# Shaping a minibinder for a PemK/MazF toxin

The target is a bacterial PemK/MazF family toxin from a type II toxin-antitoxin system.

Target sequence: MYAFGSIILTRFPFTDLSSDKRRPALVISRDNDRRLDLIVAFITSVPRSGPDMVPLDVLVGTGLKVPSVVRFDKLATISPTVIAGQLGSAPIDWLNAQSETFYGVFGFSLCESGC

The site combines helical residues from I92 to F106, strand residue I39, and loops bearing F4, I28 to D31, F72 and the tail from G107 onward. The binder has 64 residues and three helices.

Starting binder: PKKLKDMSKKEFQKALNKAAKIVKEYNPKIIFYAHVIALLFLLEAKQDGATVEELEERLKEYLQ

Modelled complex:
């Protein structure tokens, strides 16, 4: 079971069946896994910026070896069977900074008076 | 009771904010969790033709 905020490695590529093996992803689905599938946002070490992308350069506890980018525009539903393992977790204070970006992917904002 | 699919953008945003508050009561440590869960449940409930009250019931059942 992979809790919300876990950083995992998955064999599930979203583009092809190449042998590039494994990609990191951030779990954003619920903790109580009564369903088999997870919802994740993919992570890349390729330098990228944009309104739907957030640096994850706080590396302690994440298991990531280099500063990376979480792509909230790259969401997927994946089976736990394609997860190779857990690298770690995103820090809570980093997670709590991502709400505006996530809402923006879907055209929403946080409340009008900064929550 | 008004269905989510019939709401104006302002009304929909208010429903989202209320849903997030409900989730925060159950999991106050991770605010981002509340926002993600509230938005995903809201979008699903809208697609299903649900009311705000039905959305809130789904959230409370999910969170227990």
């Amino acid at each position: 079971m992979y809790a919300f905020g876990s950083i995992i490695l998955t064999r599930f590529p979203f583009t092809d069946l190449s042998s590039d093996k494994r990609r990191p992803a951030l779990v954003i689905s619920r903790d109580n896994d009564r369903r088999l599938d997870l919802i994740v946002a993919f992570i890349t070490s390729v330098p990228r910026s944009g309104p739907d992308m957030v640096p994850l350069d706080v590396l302690v506890g994440t298991g990531l070896k280099v500063p990376s980018v979480v792509r909230f525009d790259k969401l997927a539903t994946i089976s736990p069977t394609v997860i190779a393992g857990q690298l770690g977790s995103a820090p809570i204070d980093w997670l709590n900074a991502q709400s505006e970006t996530f809402y923006g992917v879907f055209g929403f904002s946080l409340c009008e008076s900064g929550c | 009771p008004k269905k989510l699919k019939d709401m104006s953008k302002k009304e929909f945003q208010k429903a989202l904010n209320k849903a997030a508050k409900i989730v925060k009561e159950y999991n106050p440590k991770i605010i981002f969790y509340a926002h993600v869960i509230a938005l995903l449940f809201l979008l699903e409930a809208k697609q299903d033709g649900a009311t705000v009250e039905e959305l809130e019931e789904r959230l409370k059942e999910y969170l227990q």

All structures and binding effects here come from evaluating computer models, and none is measured. Each mutant is compared with the parent, the best design so far. Replacements always refer to the binder.

## 1. K9R and V36N

Is this mutant a weaker or stronger partner for the target? Much weaker, the prediction suggests.

In the parent, K9 in helix 1 only grazes target G107, while V36 in helix 2 rests against target F4 and F102. The mutant cannot be placed reliably. Burying a polar amide against aromatic rings is a plausible cost, though the replacements are not tested separately.

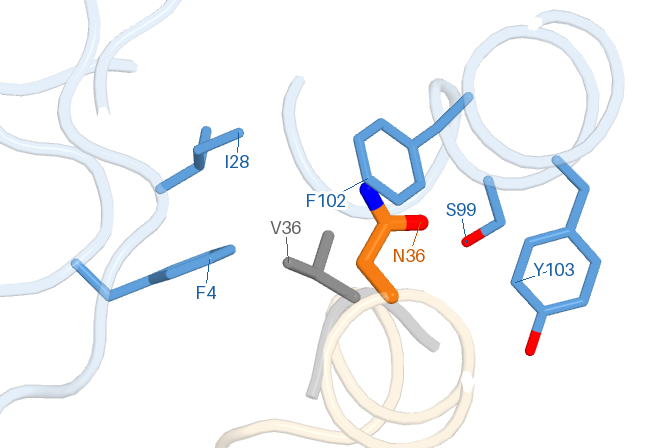
V36N overlaid on the parent's pose, with the old side chain gray, the new one orange, and target F4, I28 and F102 among the blue residues. The close-ups each come from a single predicted structure, whose polar contacts are dashed; the text follows the consensus of the predictions, so the two can differ.

## 2. L16F and Y33Q

Are these replacements tolerated without loss of affinity? No, predicted affinity falls.

In helix 1, F16 keeps leucine's contact with target Y103 but loses F108. In helix 2, Q33 keeps target F4 but loses R30. Binder Y62 gains a hydrogen bond to R30, yet binder F32 loses its backbone bond to N96 and H35 leaves L110. The poorer fit probably outweighs the new bond.

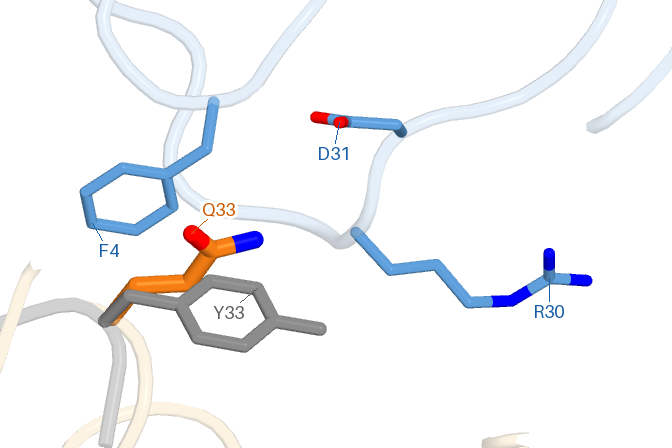
Y33Q with target F4, R30 and D31.

## 3. F32W and L43A

In which direction does binding move? Sharply downward, as modelled.

Both positions lie in helix 2. The parent's F32 nestles among target F4, F72, L95, Q98, S99 and F102, and L43 touches F106. No dependable complex emerges for the mutant. Tryptophan may overfill the pocket, while alanine may leave a gap.

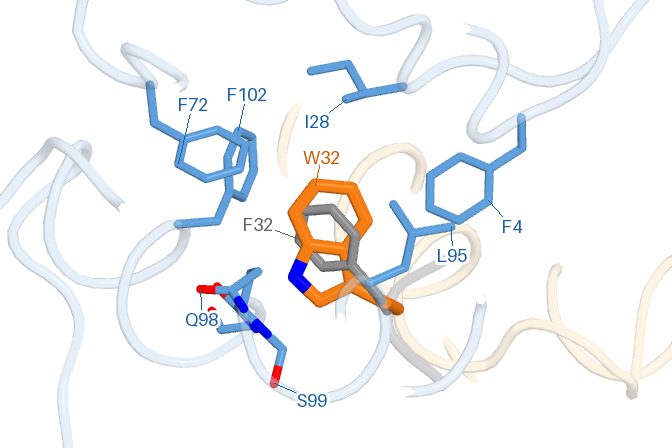
F32W among target F4, F72, L95 and F102.

## 4. F32W and I37N

Can this mutant out-bind the parent? No, it is predicted to fall far short.

The parent's I37, in helix 2, only brushes target R30, and again the mutant's placement is uncertain. A second setback involving W32 suggests the pocket cannot take the larger ring, although N37 may contribute.

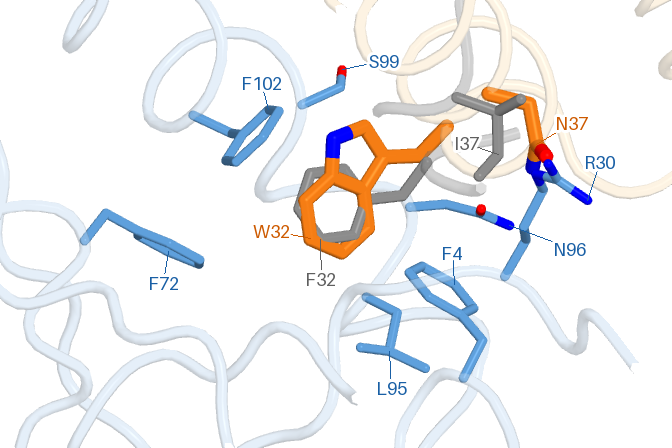
F32W and I37N with target F4, R30, L95 and F102.

## 5. A20K and L40M

Would you expect these replacements to destabilise the complex? Yes, the model suggests they do.

In helix 1, A20 skims target Y103, and K20 skims both Y103 and L110. In helix 2, M40 turns leucine's faint touch on target I39 into packing against I39 and F102. These contacts do not explain the decline.

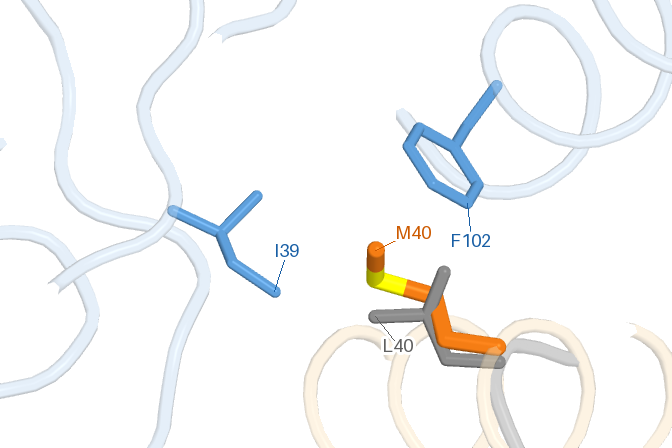
L40M with target I39 and F102.

## 6. I30N and L40F

Is this mutant a weaker or stronger partner? Stronger, by prediction, and it becomes the parent.

In the loop before helix 2, N30 keeps isoleucine's contact with target F4 and adds I92. F40 lies against target I28, I39 and F102, a patch that leucine hardly reaches. A broad ring seems suited to this hydrophobic surface, but either replacement could supply the gain.

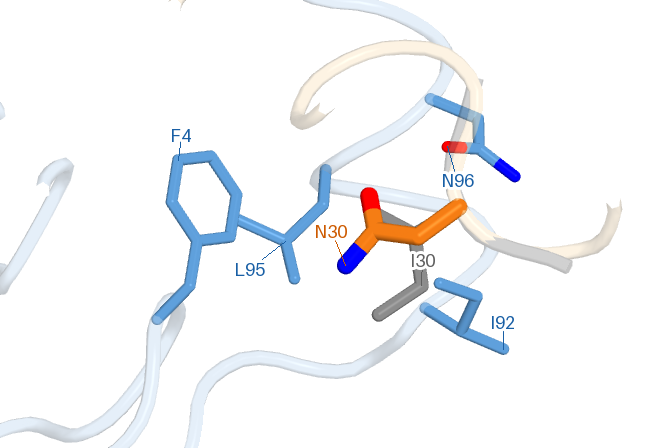
I30N with target F4, I92, L95 and N96.

## 7. N17R and N30L

Is affinity preserved? No, the computed loss is large.

The parent's N17, in helix 1, lightly touches target L110 and C115, while N30 meets F4 and I92. The mutant has no trustworthy pose. Arginine might crowd the target's tail, or leucine might disturb the binder's loop. Hydrophobicity alone is a weak explanation, since the starting design binds in the model with isoleucine at position 30.

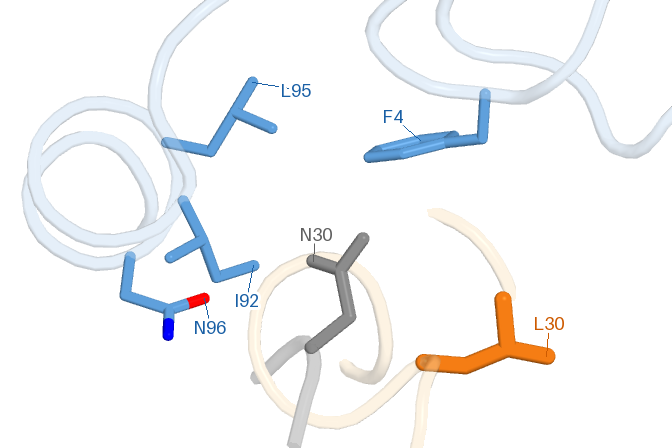
N30L overlaid on the parent's pose, near target F4 and I92.

## 8. I31R and F32L

Which way does binding shift? Steeply downward in the prediction.

At the start of helix 2, R31 keeps the backbone bond to target N96 and trades isoleucine's packing there for another hydrogen bond and a salt bridge to E112. L32 still touches target F4, L95, Q98 and F102, but loses F72, S99 and its backbone bond to N96. Binder F40 and V36 also leave target I28, and L39 leaves Y103. Leucine probably underfills the pocket, and the new polar contacts do not rescue the mutant.

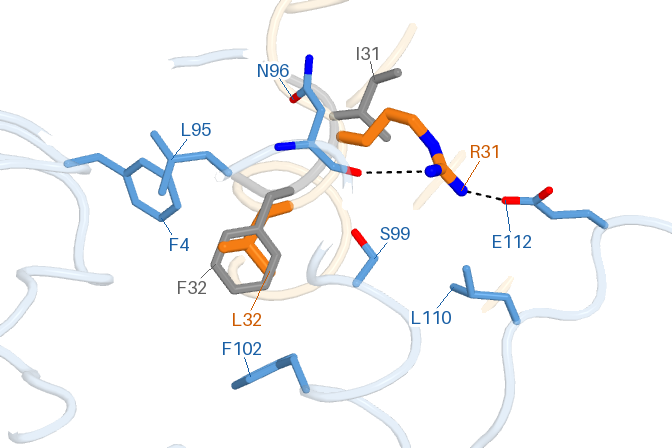
F32L and I31R with target F4, N96, F102 and E112.

## 9. F32Y and Y33I

Can this mutant bind better than the parent? No, it is expected to trail badly.

The model finds no convincing arrangement. Tyrosine would bring a hydroxyl into the largely nonpolar pocket, while I33 removes the ring that meets target F4 and R30. Position 32 appears selective, though none of its replacements is tested alone.

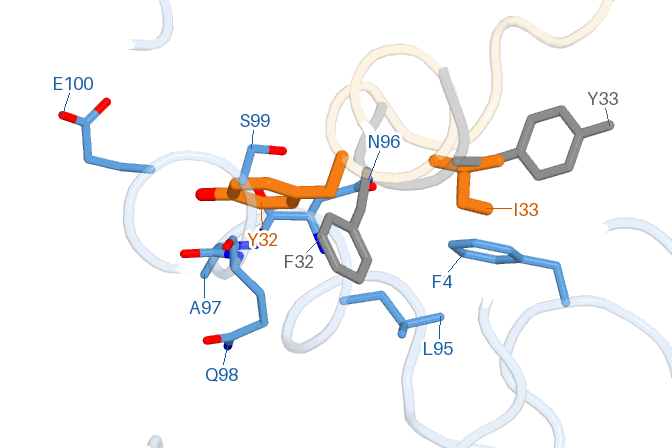
F32Y and Y33I overlaid on the parent's pose, near target F4, L95 and S99.

## 10. K9R and K29L

Should these replacements destabilise the complex? No, predicted stability stays about the same, and the parent is kept.

Like this parent's K9, R9 hydrogen-bonds to the backbone of target G107. Loop residue 29 bonds to target N96 through its own backbone, which leucine preserves. Tolerance of R9 here points toward V36N as the problem in the first mutant.

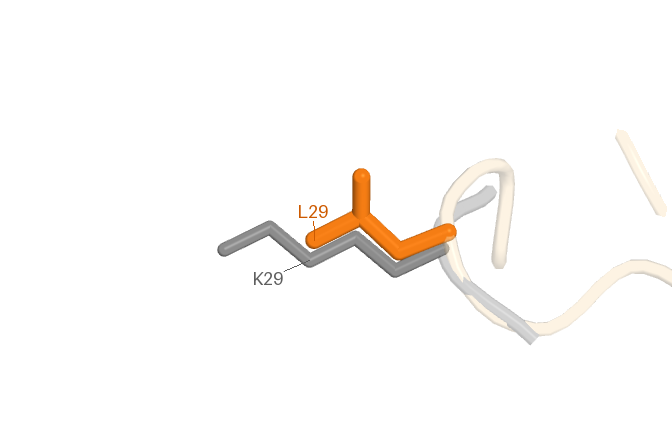
K29L, with no target residue near enough to draw.

## 11. Q13K and K29I

Is this a weaker or stronger partner? Far weaker, according to the model.

The parent's Q13, in helix 1, hydrogen-bonds to the backbone of target S109. The mutant has no reliable placement. Lysine may be a poor substitute for that amide, or isoleucine, which unlike leucine branches next to the backbone, may strain the loop that holds target N96.

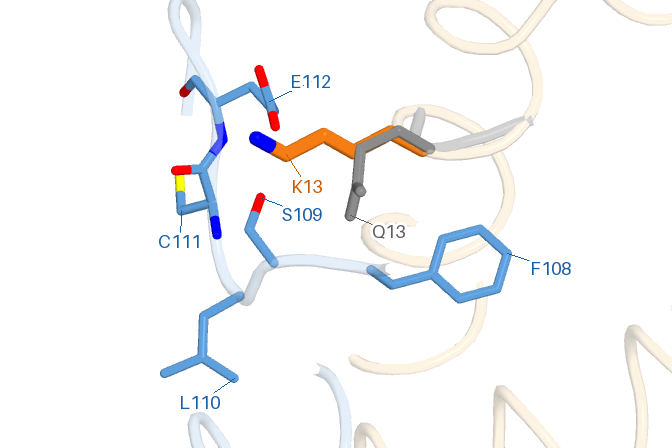
Q13K overlaid on the parent's pose, beside target F108, S109 and L110.

## 12. V36N and L63T

Are these replacements tolerated? No, predicted affinity drops heavily.

The parent's V36 touches target F4, I28 and F102, whereas L63 in helix 3 has no lasting target contact. The mutant's pose is unresolved. With both N36 mutants faring badly, this position likely needs a nonpolar side chain, although T63 could also weaken the fold.

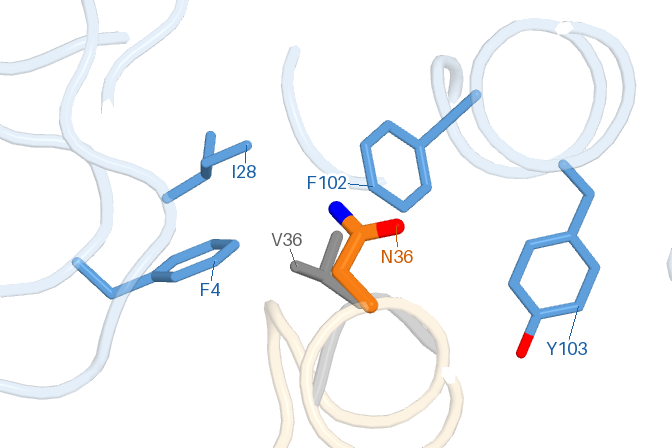
V36N overlaid on the parent's pose, with target F4, I28, F102 and Y103.

## 13. Q13N and I37M

What is the direction of any change in binding? Upward, as computed, so this mutant becomes the parent.

N13 keeps the bond to target S109's backbone and adds contact with F108. Binder N17 now also bonds to S109's backbone and rests on L110. M37 reaches target F4, S29 and R30, where isoleucine only grazes R30. The shorter amide may seat the tail more snugly, and flexible methionine may fill spare room; their contributions cannot be separated.

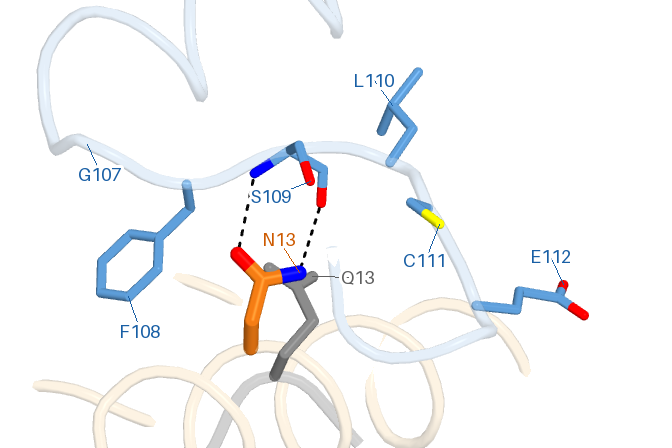
Q13N beside target F108, S109 and L110.

## 14. N13M and Y62N

Can this mutant outdo the parent? No, its predicted binding is weaker.

M13 still touches target F108, but its side chain cannot keep the bond to S109. Binder K9 loses its bond to G107, and N17 loses its hold on S109 and L110. In helix 3, N62 swaps tyrosine's packing on target R30 for a hydrogen bond. The loosened grip on the tail is a plausible cause.

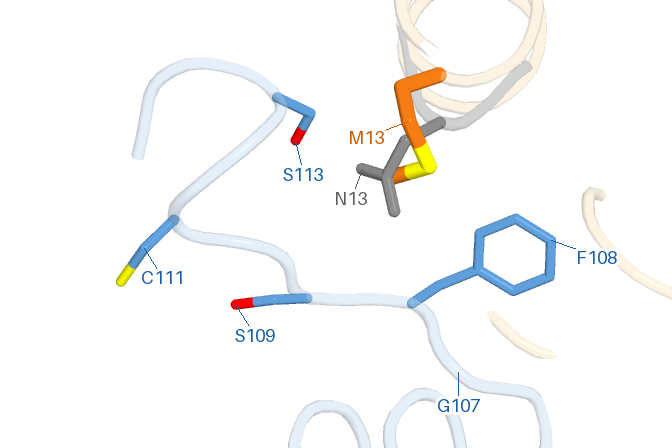
N13M beside target G107, F108 and S109.

## 15. P1S and F41I

Would you expect a less stable complex? No, it is predicted to be more stable, and this mutant becomes the parent.

Neither proline nor serine at the N-terminus engages the target consistently. In helix 2, I41 gives up phenylalanine's contact with target R30, while binder Y33 gains packing against that residue. The smaller side chain may let Y33 settle, but the contacts explain the gain only partly.

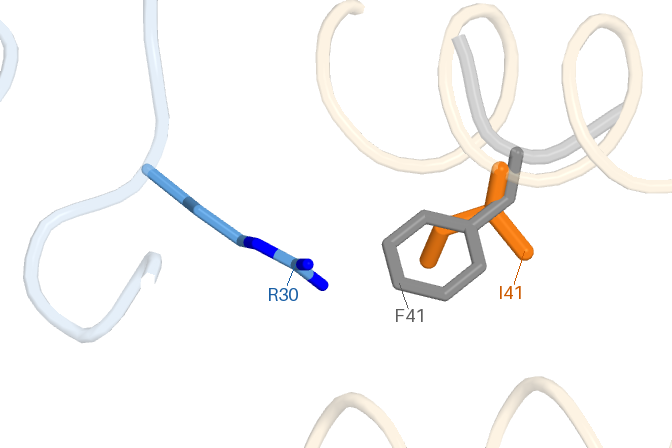
F41I with target R30.

## 16. K9M and I31V

Is this mutant a weaker or stronger partner? Apparently neither in the model, so the parent stays.

M9 loses lysine's hydrogen bond to target G107 but still lies against G107 and F108. V31 preserves both the packing and the backbone bond at target N96. The lost bond therefore seems dispensable.

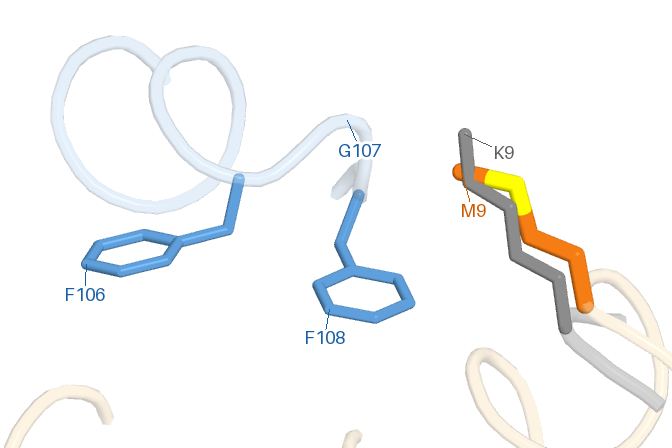
K9M with target F106, G107 and F108.

## The resulting design

The best design is mutant 15, carrying P1S, Q13N, I30N, I37M, L40F and F41I. Its interface is modelled with confidence, and it is predicted to bind far better than the start.

Final binder: SKKLKDMSKKEFNKALNKAAKIVKEYNPKNIFYAHVMALFILLEAKQDGATVEELEERLKEYLQ

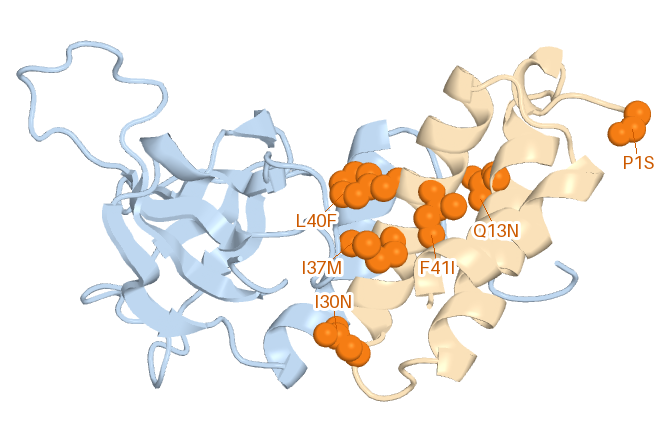
The final complex, with the target pale blue, the binder pale orange and side chains that differ from the start as orange spheres.

## What the target wants

Because replacements come in pairs, preferences at single positions remain inferences. The predictions favor a hydrophobic face on binder helix 2: phenylalanine at 32 in the pocket lined by target F4, F72, L95 and F102, nonpolar V36 beside it, M37 reaching F4 and R30, and F40 covering I28, I39 and F102. Binder L16 and L39 meet the target's aromatic residues between F102 and F108, while Y33 and Y62 lie against R30.

Polar contacts frame this core. The binder's backbone at 29, 31 and 32 holds target N96, H35 bonds to S99, and the small amides N13 and N17 grip the tail's backbone around S109. Position 9 accepts several long side chains.

The predictions argue against resizing F32 or giving it a hydroxyl, placing asparagine at 36, removing the ring at 33 or the amide at 13, and trading core packing for extra polar contacts.